Side-chain substitutions in a minibinder against a universal stress protein

The target is a universal stress protein from Mucilaginibacter sp.: MKTYKMLIAVAGGPDAENVALKGLLFGRPIQAEITLISIVKPILDVSDDGATSKEITAELRLTYEKSLQELTEKTFKDYPVKTFVAEGKPYSMILKIANDLAADVIVLGIHCKVEKLQFSTHDDFDELIKECKIPLILVPTIST

The starting design is a 70-residue minibinder: NDDDYVILAAKLVLPSGDEFYLLFVERDEPDSVDFDLDADGTLTVEIRIGDRVETHTLRVPSGRFTVPRR

The two are predicted to dock like this:
């Protein structure tokens, strides 16, 4: 029997709960094994030396870890989920982790106009889309 | 950059009204794409590009499944 593996990637913004909930709505009926991750992009262009950049990055990591724990307790309260925070370029790291986990599907939040299926990207989203052989579920982040 | 890709999408709507876009990325425009959803909730996507055939198999929850026409 094969267990389907779902990777859900969320950021630390206000849309994280909605993306996680959408992933659960998809994965729970099919009994997916869910891994929930956040990626910290290191702060490299602060005017200070590398020690200051490391301190800011470490603080962001702690913030994301707390946010993931809260999602586990609230959104996933009766559904087992693994959580993980990693550092790197967001979409490149998502693809790497998905391949390492042998994920069957990736759930992402993205800013887009749902009715036109237009995707706005920043960071390395194009690198993910060009290299990804895993099906994607995009959750539109709506600022309504 | 000079790498092109094509995004193939299918839409799933749950009884709750929640909508999901399932995306499959290809390097070239497909000659044909066939979607088959069986009663067990197994979606099979067969993508033909020239002599090459790629098959994706994915479990999906119950809902209304549609594909965009071109």
């Amino acid at each position: 029997m094969k267990t389907y593996k779902m990777l859900i990637a969320v950021a630390g913004g206000p849309d994280a709960e909605n993306v996680a909930l959408k992933g659960l709505l998809f994965g729970r009926p099919i009994q997916a094994e869910i891994t929930l991750i956040s990626i910290v992009k290191p702060i490299l262009d602060v005017s200070d030396d590398g020690a200051t950049s490391k301190e800011i990055t470490a603080e962001l990591r702690l913030t994301y870890e707390k946010s993931l724990q809260e999602l586990t307790e609230k959104t996933f309260k009766d559904y087992p989920v693994k959580t993980f925070v990693a550092e790197g370029k967001p979409y490149s790291m998502i693809l790497k982790i998905a391949n390492d986990l042998a994920a069957d599907v990736i759930v992402l939040g993205i800013h887009c106009k749902v009715e036109k299926l237009q995707f706005s990207t920043h960071d390395d989203f194009d690198e993910l889309i060009k290299e990804c052989k895993i099906p994607l579920i995009l959750v539109p982040t709506i600022s309504t | 950059n000079d790498d092109d890709y094509v995004i193939l999408a299918a839409k799933l709507v749950l009884p709750s009204g929640d909508e999901f876009y399932l995306l499959f990325v290809e390097r070239d425009e497909p000659d044909s794409v066939d979607f088959d959803l069986d009663a067990d909730g197994t979606l099979t996507v067969e993508i033909r590009i020239g002599d090459r055939v790629e098959t994706h198999t994915l479990r999906v929850p119950s809902g209304r499944f549609t594909v965009p026409r071109r």

The site is a mostly hydrophobic surface where a target strand, L136 to P140, lies near helices carrying K22, F26 and I129. The binder's second strand pairs with that strand through a backbone hydrogen bond from binder L23 to target L136. Binder L12, F20, L22, V60 and P61 gather around target F26, while binder Y5, I7 and V25 cover target I129. Every binding effect described here, like every structure, comes from computation rather than measurement. Each mutant is made from, and compared with, the best design so far, called the parent.

R27Y is predicted to bind about as well as the parent, which stays in place. In this binder loop, arginine forms a salt bridge with target E131 and a hydrogen bond to the backbone of target K130. Tyrosine keeps the hydrogen bond and trades the salt bridge for packing against K130, apparently an even exchange.

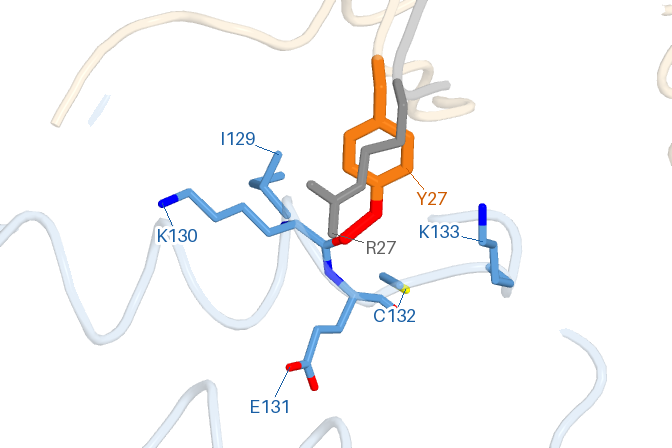
R27Y beside target K130 and E131, with the old side chain in gray, the new one in orange and target residues in blue. The close-ups each come from a single predicted structure, whose polar contacts are dashed; the discussion ignores those that don't recur across predictions.

N1Y/P61F is predicted to bind far worse. Binder N1 has no consistent target contact, whereas the loop residue P61 rests on target F26 and P29. The mutant cannot be placed reliably on the target. Phenylalanine may be too bulky for the proline's spot, but this pair does not separate the two effects.

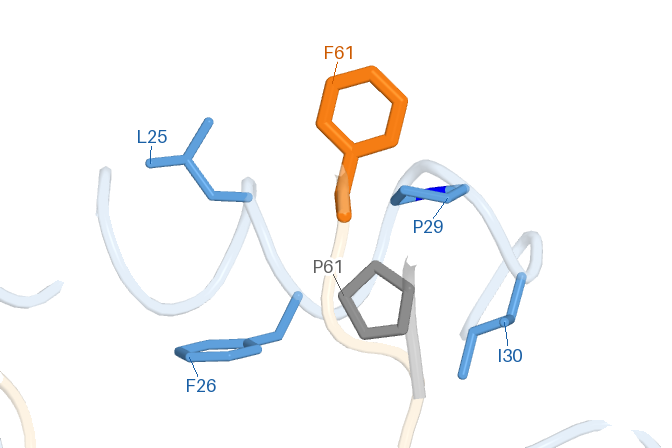
P61F near target F26 and P29.

With F20H/R27Q, predicted binding is much worse. F20, on the binder's second strand, lies against target K22, F26 and I137. Histidine is smaller and more polar, and glutamine lacks the charge that R27 offers target E131. Either could matter, and the modelled complex is too uncertain to tell.

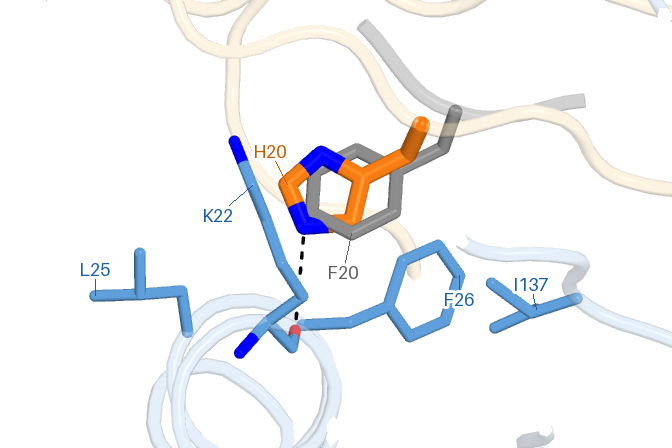
F20H among target K22, F26 and I137.

L14F/E19Q is also expected to bind far worse. In the parent, L14 on the first strand only grazes target L25, and E19 on the second only grazes target K22. No dependable binding arrangement emerges for the mutant, and such light contacts do not explain so large a loss.

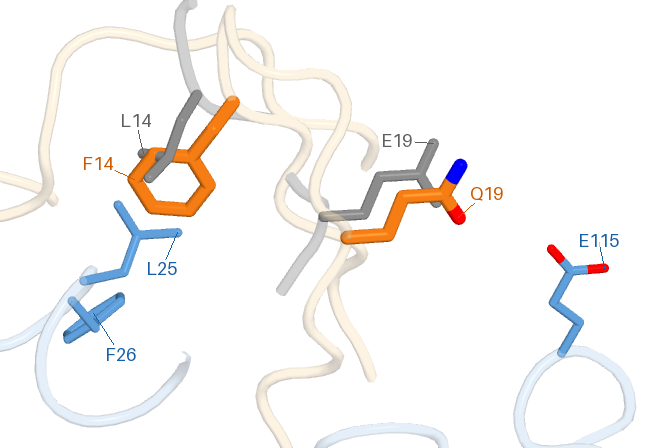
L14F/E19Q with target L25, F26 and E115.

P61M makes predicted binding far worse, leaving the binder's placement in doubt. Methionine is hydrophobic too, so greasiness alone seems insufficient beside target F26 and P29. Proline's compact ring and its restraint on the loop probably matter, which would also fit the mutant containing P61F.

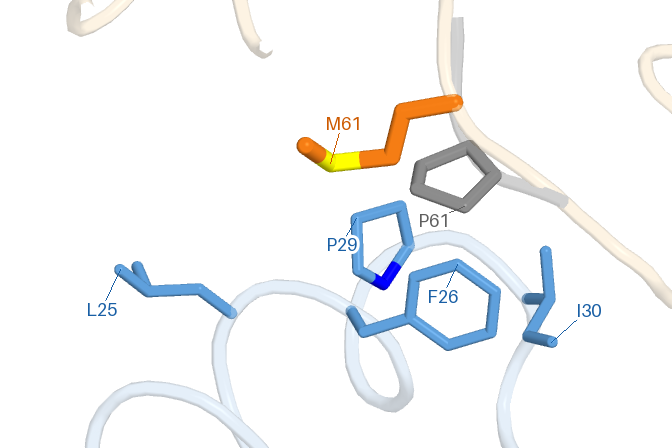
P61M next to target F26 and P29.

The L12M/F20W mutant is predicted to bind much worse. Both original residues, on the binder's first and second strands, contact target F26. A more flexible chain and a larger ring may disrupt that shared packing, but there is no trustworthy model of the new contacts, and neither substitution can be singled out.

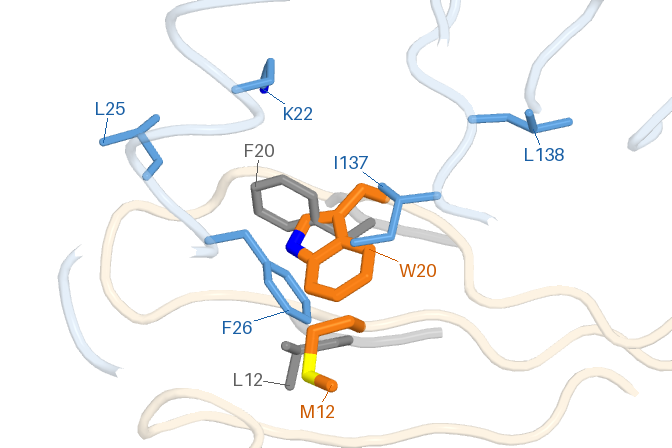
L12M/F20W overlaid on the parent's pose, near target K22, F26 and I137.

L58V leaves predicted binding essentially unchanged and is not kept. Leucine, on the binder's fifth strand, brushes target Y4, D104, V105 and P135. The shorter valine settles against P135, and binder L14 gains packing with target L25. The position seems to tolerate a smaller hydrophobic residue.

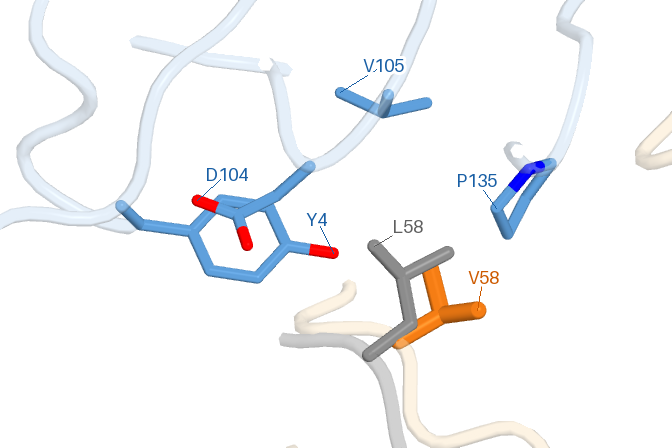
L58V with target Y4, D104, V105 and P135.

For L22P, the prediction is far worse binding, with no convincing complex. L22 sits in the binder's pairing strand and contacts target F26 and I137. Proline lacks both leucine's reach and a backbone NH, so it could damage the packing and the strand together.

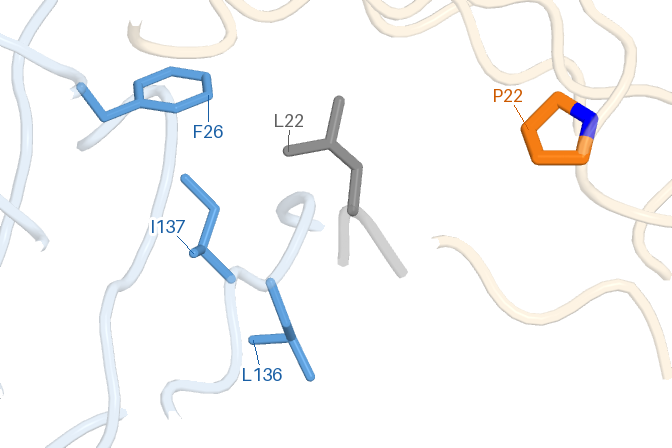
L22P superimposed on the parent's pose, by target F26, L136 and I137.

E19W is predicted to bind worse. Glutamate's marginal contact with target K22 gives way to tryptophan packing against target P140, and binder L58 gains packing with target P135. These added contacts do not explain the decline, though losing a negative charge near K22 might contribute.

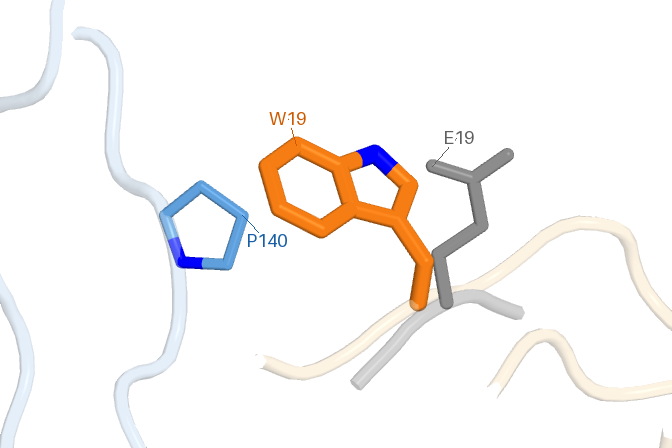
E19W beside target P140.

L22T gives much worse predicted binding and no reliable placement. Threonine generally suits strands, so backbone distortion is a less likely explanation than for proline. More probably it is too short and polar to replace leucine against target F26 and I137.

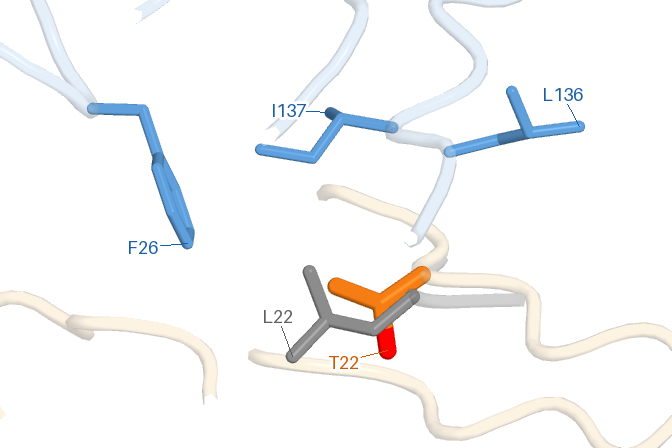
L22T near target F26, L136 and I137.

L22K is likewise predicted to bind far worse, and its contacts cannot be assigned with confidence. Lysine has length, but would bring a charge against target F26 and I137. All three replacements are consistent with a need for leucine's nonpolar bulk here.

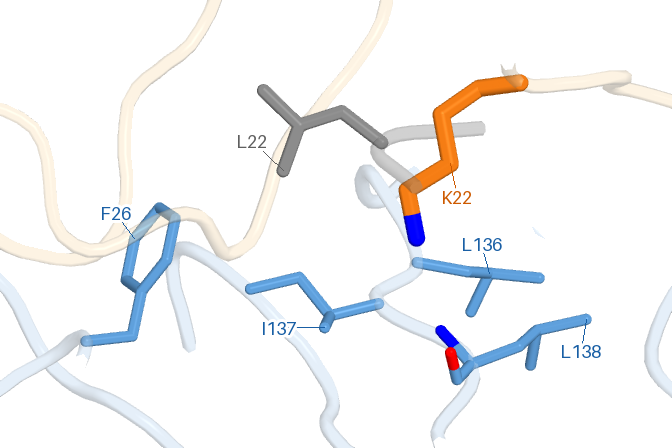
L22K laid over the parent's pose, with target F26 and I137.

H56Q is predicted to bind better, and this mutant becomes the parent. Histidine, on the binder's fifth strand, just reaches target K133, while glutamine lightly touches both K133 and P135. The clearer changes are further along the strand, where binder L58 now packs against target Y4 and binder R59 makes a backbone hydrogen bond to it. The benefit may therefore be indirect, through better seating of the strand.

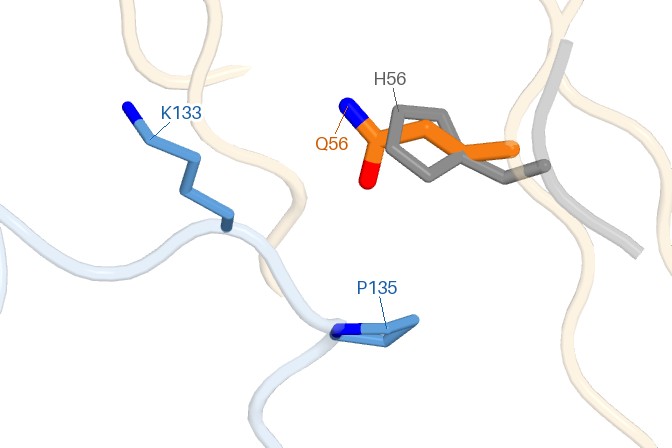
H56Q alongside target K133 and P135.

Adding L58Q makes predicted binding far worse. In the new parent, L58 lies against target Y4, V105 and P135, whereas the mutant has no well-defined position on the target. Since valine is tolerated, albeit in the earlier parent, the likely problem is a polar amide on a hydrophobic patch.

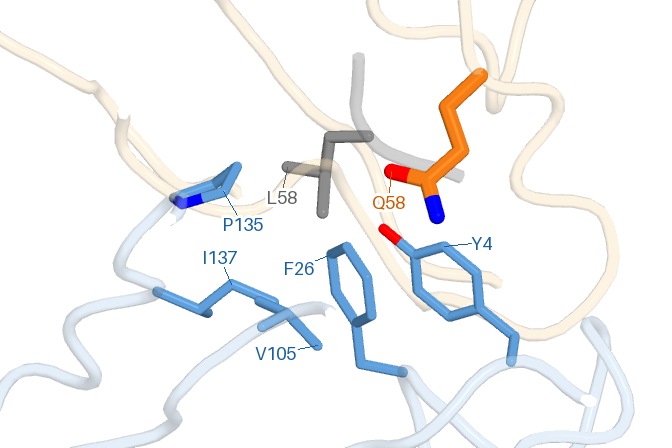
L58Q overlaid on the parent's pose, near target Y4, V105 and P135.

F20L is expected to bind much worse. The parent's phenylalanine contacts target K22, F26, I137 and V139. Leucine keeps the last three but loses K22, and new packing between binder I7 and target F119 does not compensate. A flat aromatic ring may span this surface in a way that a branched chain cannot.

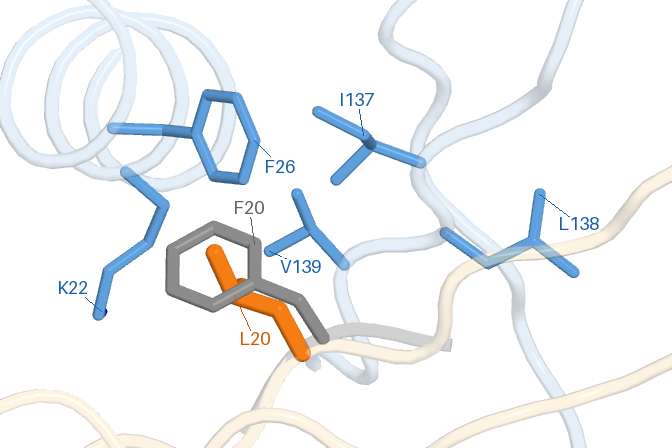
F20L among target K22, F26, I137 and V139.

With Y5P, predicted binding is far better, and the substitution joins H56Q in the parent. Both tyrosine and proline rest against target I129 and K130, so the contacts do not account for the gain. One possibility is that proline stiffens this binder loop in a shape suited to the target helix.

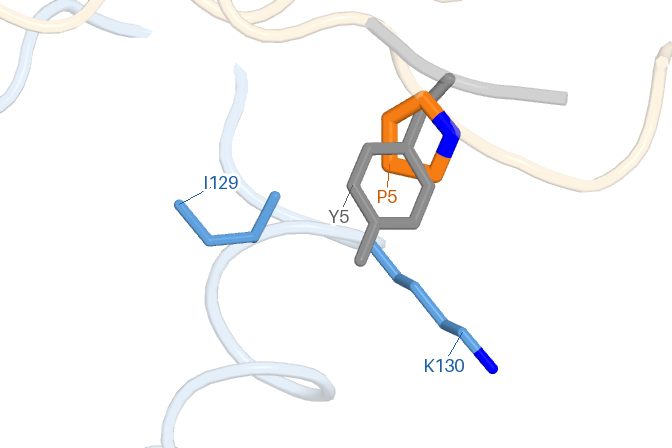
Y5P beside target I129 and K130.

F20Y/P68L is predicted to bind better, and both substitutions are kept. Tyrosine retains the packing against target K22, F26, I137 and V139 and adds a hydrogen bond to the K22 backbone. On the binder's sixth strand, P68 has no lasting target contact, while leucine reaches the nonpolar target L117. Binder L58 loses its packing with target Y4. Either substitution, or both, could supply the net gain.

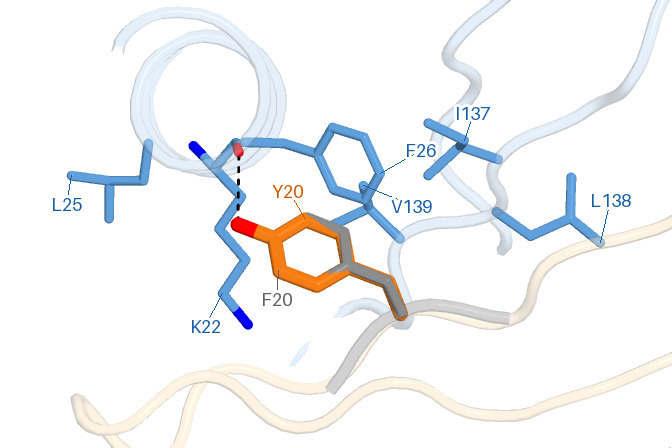
F20Y with target K22, F26, I137 and V139.

The best design overall is Y5P/F20Y/H56Q/P68L, which has a confidently modelled interface and is predicted to bind far better than the start: NDDDPVILAAKLVLPSGDEYYLLFVERDEPDSVDFDLDADGTLTVEIRIGDRVETQTLRVPSGRFTVLRR

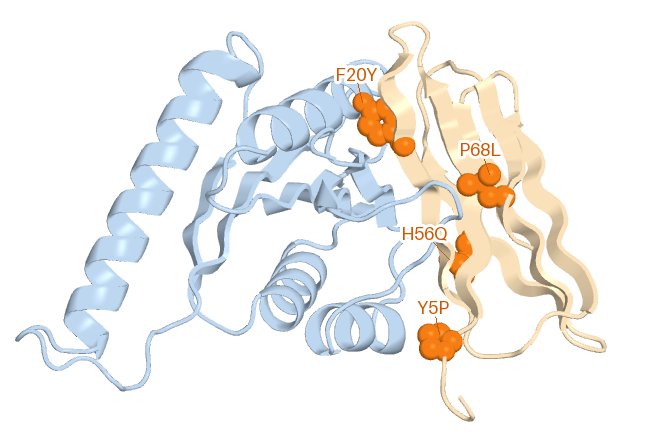
The whole final complex, with the target in pale blue, the binder in pale orange and the side chains of Y5P/F20Y/H56Q/P68L as orange spheres.

Against this target, the predictions favor a paired strand surrounded by closely fitted hydrophobic side chains. Binder Y21 and L23 make backbone hydrogen bonds to target L138 and L136, and binder D18 forms a salt bridge with target K22. Around target F26, the preferred binder residues are leucine at 22, proline at 61 and phenylalanine or tyrosine at 20. Binder position 58 suits an aliphatic residue against target P135, with glutamine nearby at 56. Proline is favored at binder position 5 beside target I129, and leucine at 68 fits against target L117, although its separate contribution is unknown. Binder position 27 accepts either arginine or tyrosine.

On the binder, the predictions argue against polar residues at 22 or 58, proline at 22, leucine at 20, methionine at 61 and tryptophan at 19. Side-chain shape appears to count for more at this site than simply adding hydrophobic bulk.